Shaping a minibinder for a bacterial methylated-DNA--protein-cysteine methyltransferase

The binder covers a patch of helices and loops on this DNA repair enzyme, where arginines and lysine surround alanines and a phenylalanine. All structures and outcomes here are computed predictions, not measurements.

Target: MKRAIRYESRLGPMLLTAEGDVLTGVWFLGQKHFPAAPPPCGQACPGDVLDRAARQLGEYLAGRRRVFDIRLAPAGTAFQQAVWEALLAIGHGETATYGELARRIGRPRSVRAVGAAVGKNPISILIPCHRVVGADGRLTGYAGGLDKKEALLALENPPTS

Starting binder, 93 residues: SDLEELAYYLDKKFIEPEEDNEDKEDDVLIELASYFPFPDDPAIEELMDLFVEFFDAKSREKKRETARRLYEALEDHPEYLERAVPVMAKVLQ

Each trial mutates the template, the best binder so far. Mutated residues are the binder's, and the partners they touch are the target's.

How would binding shift with Leu29 to Met and Ser34 to Thr? In binder helix 2, Leu29 rests against target Arg112, and Ser34 hydrogen-bonds to Thr77 and the Phe79 backbone.

Result: It would probably strengthen greatly, and this becomes the template. Met29 lies against Ala113, while Thr34 both hydrogen-bonds to and presses on Thr77. Closer nonpolar packing may explain the pair's gain.

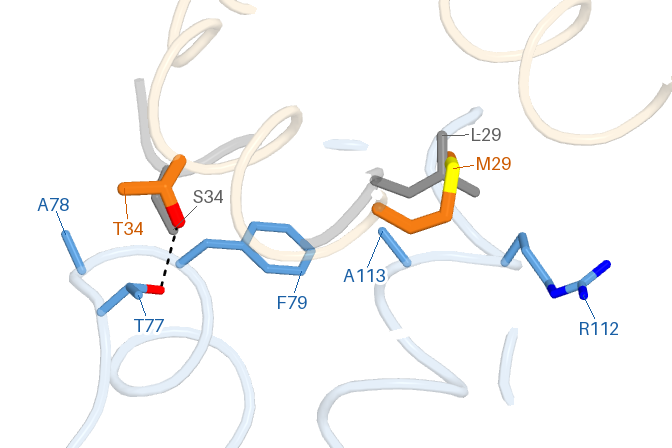
Leu29 to Met and Ser34 to Thr near target Thr77, Phe79, Arg112 and Ala113, with old side chains gray, new ones orange and target residues blue. The close-ups each come from a single predicted structure, whose polar contacts are dashed; the description keeps to bonds found in a majority of the models.

Does Asp56 to Ile make the binder less sticky? Asp56, in helix 3, forms a salt bridge with target Arg112.

Result: Yes, far less sticky, by prediction. Ile56 finds no lasting partner, and binder Asp49 swings from Arg109 to Arg112. That arginine seems to need the negative charge.

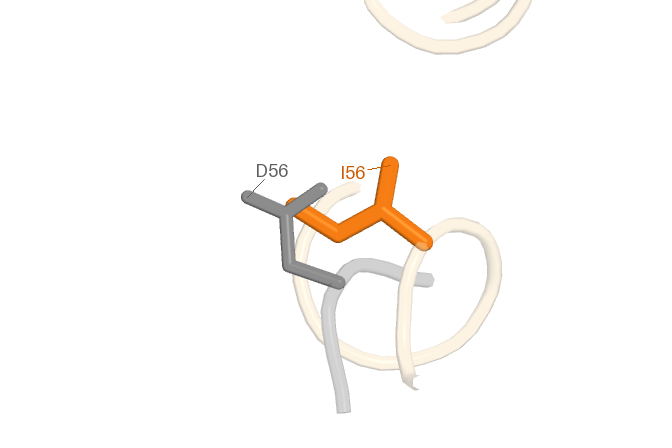
Asp56 to Ile, with the old binder overlaid on the new pose.

Do Met29 to Leu and Phe36 to Leu improve binding? Met29 touches target Ala113, and Phe36, also in helix 2, makes a backbone hydrogen bond to Arg107.

Result: No, predicted binding worsens. Leu29 reaches Arg112 and Ala113, but Leu36 loses steady contact, possibly the costlier change.

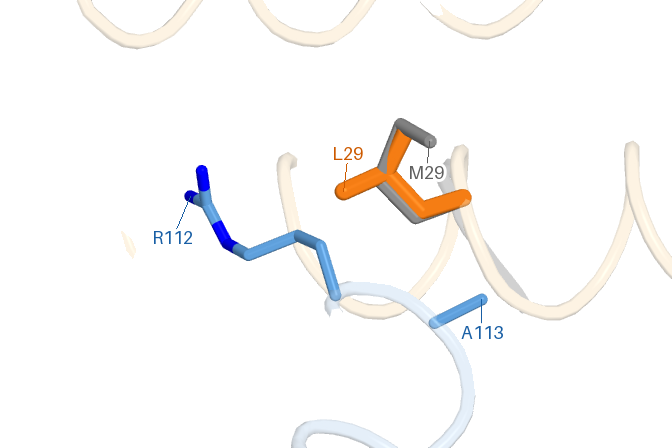
Met29 to Leu beside target Arg112 and Ala113.

Is binding gained or reduced with Asp26 to Ala, Ile30 to Met and Ala33 to Phe? Along helix 2, Asp26 meets target Ala116; Ile30 meets Gln80, Ala116, Ala117 and Lys120; and Ala33 touches Phe79 and bonds to Arg107 through the backbone.

Result: Sharply reduced, in the model. Met30 and Phe33 touch more residues, but Ala26 only grazes the surface, and binder Asp23 loses His33 and Lys120. Added bulk may unseat the helix.

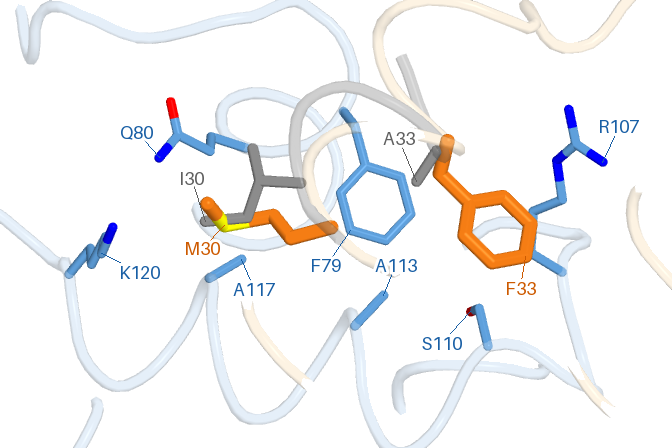
Ile30 to Met and Ala33 to Phe near target Phe79, Gln80, Arg107 and Ala113.

Does binding get worse or better with Asp26 to Arg, Met29 to Tyr and Ala33 to Ile? These currently sit against target Ala116, Ala113 and Phe79, respectively.

Result: Much worse, most likely, with no reliable placement for the binder. Crowding, or positive charge near Arg112, could be responsible.

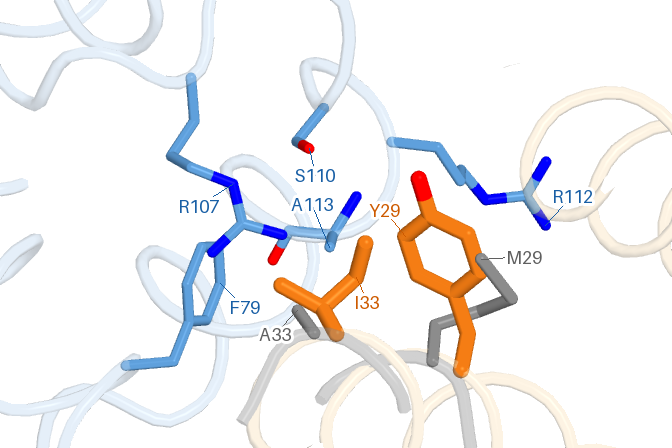
Ala33 to Ile and Met29 to Tyr, overlaid on the earlier pose near target Phe79, Arg112 and Ala113.

What's the verdict on Asp26 to Phe, Asp27 to Trp and Ala33 to Phe? Asp26 touches target Ala116, Asp27 pairs with Lys120, and Ala33 meets Phe79 and Arg107.

Result: Unfavorable, with far weaker predicted binding and an uncertain pose. Trading two acids for rings, and adding another ring, probably suits this positive surface poorly.

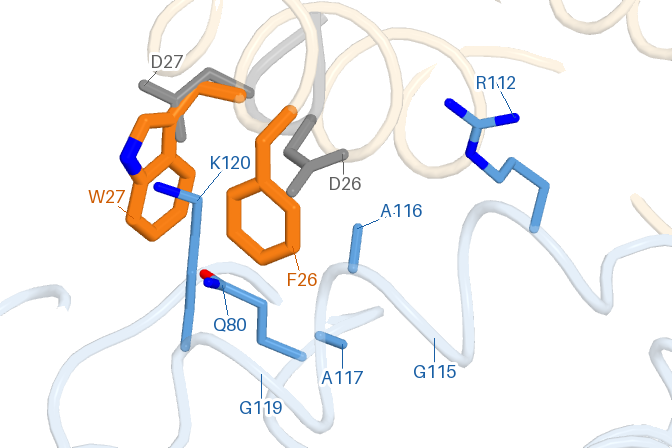
Asp26 to Phe and Asp27 to Trp, overlaid on the earlier pose near target Arg112, Ala116 and Lys120.

How would binding shift with Ile30 to Val, Glu31 to Arg and Phe36 to Leu? Ile30 nestles between target Gln80, Ala116, Ala117 and Lys120, Glu31 brushes Thr77, and Phe36 bonds to Arg107.

Result: It would likely weaken greatly, though the pose is doubtful. Valine may underfill its niche, and arginine adds charge the target may repel.

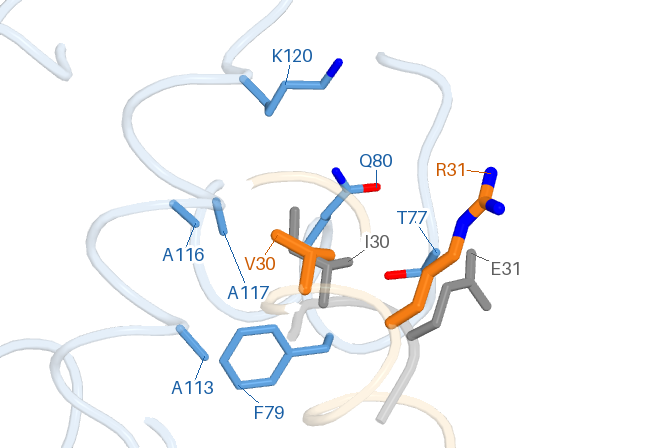
Ile30 to Val and Glu31 to Arg near target Thr77, Gln80, Ala116 and Lys120.

Is the binder less sticky with Ile30 to Thr, Phe36 to Leu and Glu45 to Asn? Ile30 and Phe36 hold the contacts just described, and Glu45, in helix 3, leans on target Arg109.

Result: Yes, it is expected to be far less sticky, and no dependable pose emerges. Lost nonpolar surface and lost negative charge are both plausible causes.

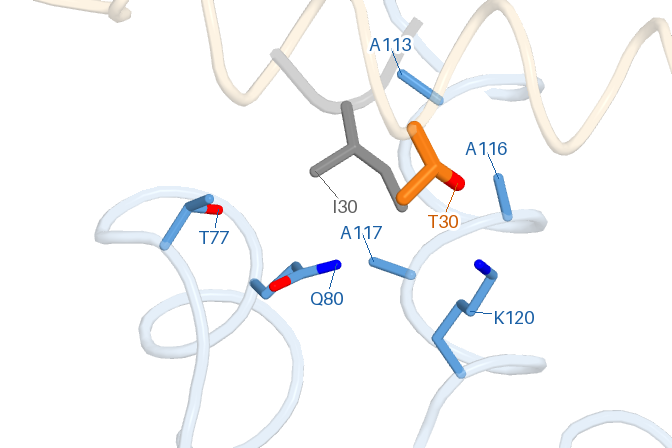
Ile30 to Thr near target Gln80, Ala116, Ala117 and Lys120.

Do Asp26 to Gln, Asp40 to Leu and Glu45 to Pro improve binding? Asp26 touches target Ala116, Asp40 lies in a loop without a steady partner, and Glu45 touches Arg109.

Result: No, predicted binding is much worse and the placement unclear. Three acids disappear, and proline may disturb helix 3.

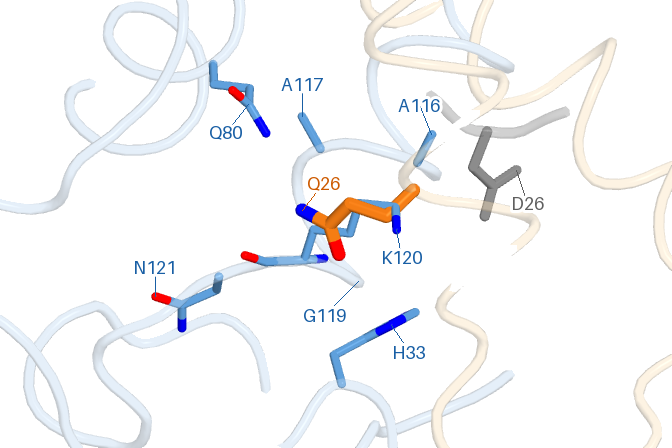
Asp26 to Gln, overlaid on the earlier pose near target Ala116 and Lys120.

Is binding gained or reduced with Pro37 to Leu, Asp49 to Glu and Val52 to Ser? Pro37, late in helix 2, skims target Arg107; in helix 3, Asp49 pairs with Arg109 and Val52 rests on Arg112.

Result: Gained, by prediction, and all three enter the template. Leu37 covers Ala78 and Phe79, Glu49 adds packing to the Arg109 salt bridge, and Ser52 only grazes Arg112. Binder Glu45 gains a salt bridge to Arg107 and a hydrogen bond to the Arg109 backbone. Better nonpolar cover and charge pairing may share the credit.

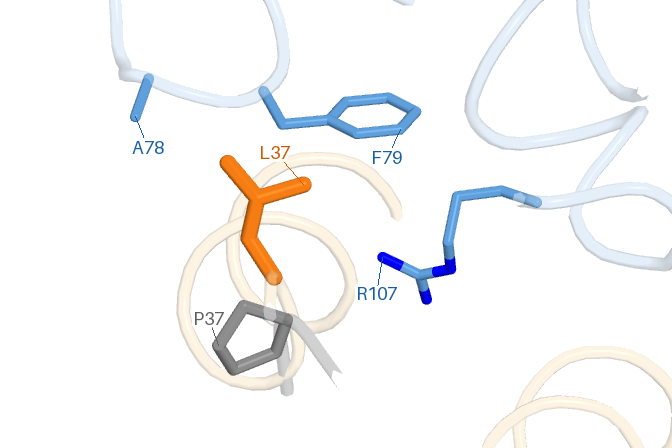
Pro37 to Leu beside target Ala78, Phe79 and Arg107.

Does binding get worse or better with Asp23 to Glu, Glu49 to Gln and Phe55 to His? Asp23, in helix 2, pairs with target Lys120, Glu49 pairs with Arg109, and Phe55, in helix 3, brushes Arg112.

Result: Far worse, most likely, without a trustworthy pose. Neutral glutamine cannot form a salt bridge, though the other mutations may also matter.

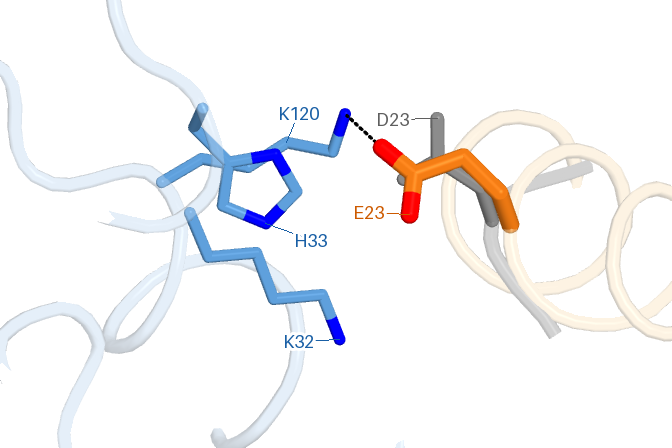
Asp23 to Glu near target Lys32, His33 and Lys120.

What's the verdict on Met29 to Gln? Met29 now lies across target Arg112 and Ala113.

Result: Unfavorable, with weaker modelled binding. Gln29 touches the same residues, suggesting that a polar amide suits this spot less well than nonpolar methionine.

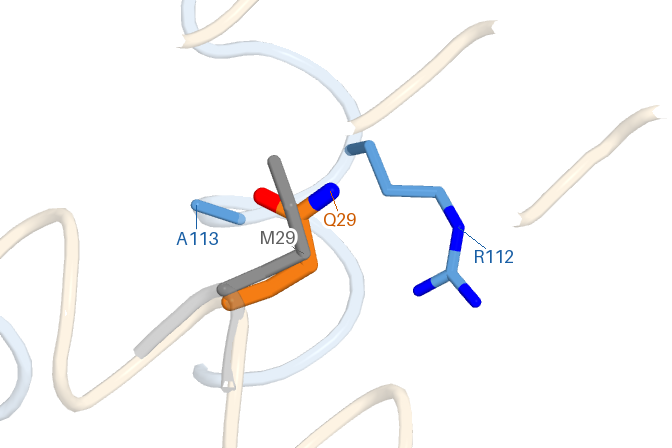
Met29 to Gln beside target Arg112 and Ala113.

How would binding shift with Glu31 to Gly and Glu46 to Asp? Glu31 lightly touches target Thr77, and Glu46, in helix 3, lightly touches Arg109.

Result: It would likely weaken greatly, with the pose in doubt. Such faint contacts do not explain this; glycine and aspartate may destabilize the helices.

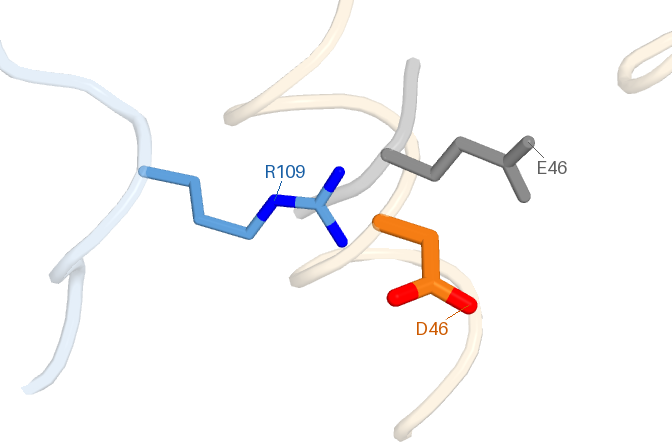
Glu46 to Asp, overlaid on the earlier pose near target Arg109.

Does Pro39 to Val make the binder less sticky? Pro39, in the loop after helix 2, has no steady target partner.

Result: No, it is predicted to be stickier, and Val39 joins the template. Val39 and binder Leu37 make backbone hydrogen bonds to Arg107, while Ala33 gives one up, and binder Phe55 settles against Arg112. Removing proline's ring probably lets the loop adjust.

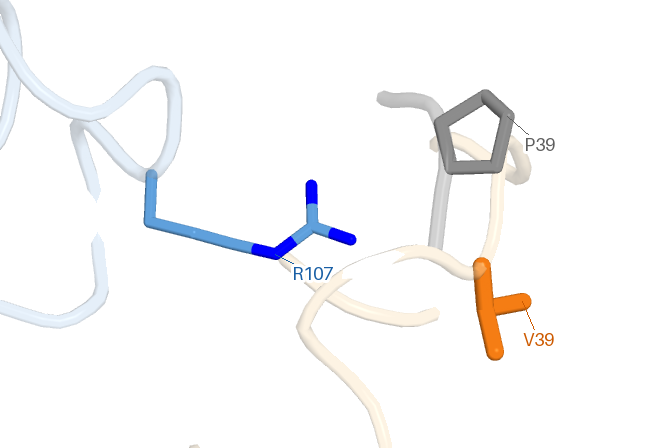
Pro39 to Val beside target Arg107, with the old binder overlaid on the new pose.

Do Val39 to Pro and Glu45 to Met improve binding? Val39 bonds to target Arg107, and Glu45 lies along Arg107, Pro108 and Arg109, making a salt bridge and a hydrogen bond.

Result: No, computed binding is much worse. Pro39 merely rests on Arg107, Met45 keeps only Arg109 packing, and binder Leu37 loses Phe79 and Arg107. Losing the acid probably compounds proline's known cost in these predictions.

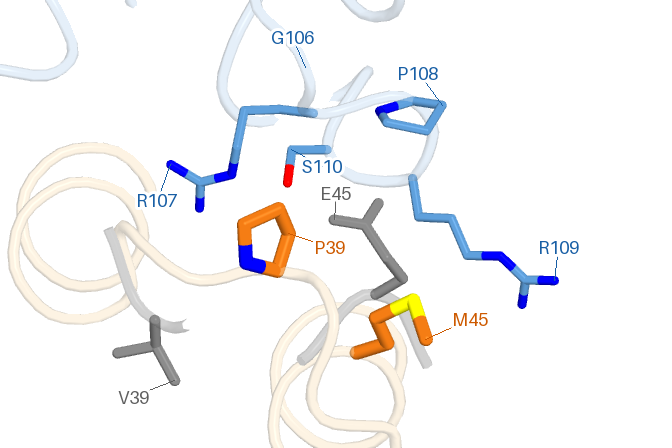
Val39 to Pro and Glu45 to Met along target Gly106 to Ser110.

Is binding gained or reduced with Asp11 to Glu? Asp11, in helix 1, makes no lasting target contact.

Result: Neither; predicted binding is about the same, so the template stands. Glu11 also lacks a partner and preserves the charge.

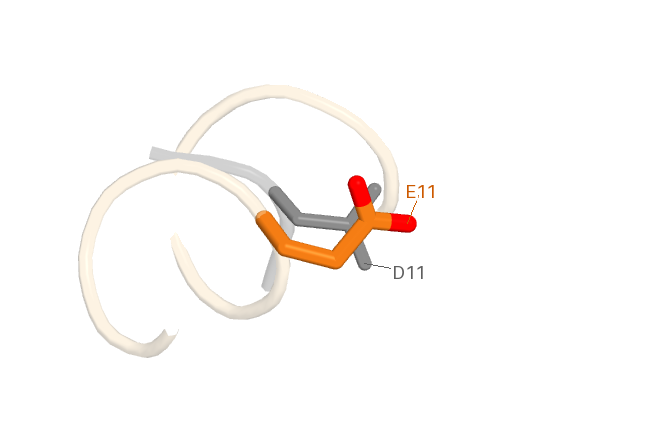
Asp11 to Glu, with no target residue close enough to draw.

The best design carries Met29, Thr34, Leu37, Val39, Glu49 and Ser52. Its interface is confidently modelled, and its predicted binding far exceeds the starting binder's.

Best binder: SDLEELAYYLDKKFIEPEEDNEDKEDDVMIELATYFLFVDDPAIEELMELFSEFFDAKSREKKRETARRLYEALEDHPEYLERAVPVMAKVLQ

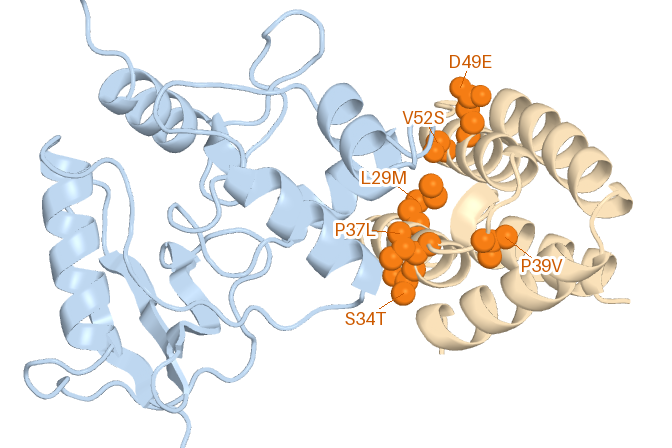
The final complex, target pale blue and binder pale orange, with changed side chains as orange spheres.

The predictions favor acids facing the target's positive charges: binder Glu25, Asp26 and Asp56 at Arg112, Asp27 at Lys120, Glu45 at Arg107 and Glu49 at Arg109. Between them, they favor modest nonpolar side chains: Met29 over target Ala113, Ile30 over Ala116, and Ala33 and Leu37 at Phe79, with Thr34 bonding to Thr77. Binder Phe36, Leu37 and Val39 hold Arg107 through backbone hydrogen bonds.

Single mutations argue against isoleucine at binder position 56, glutamine at 29 and proline at 39. Combined mutations caution, less specifically, against stripping other acids, adding arginines, shrinking Ile30, replacing Phe36 with leucine or crowding helix 2 with large rings.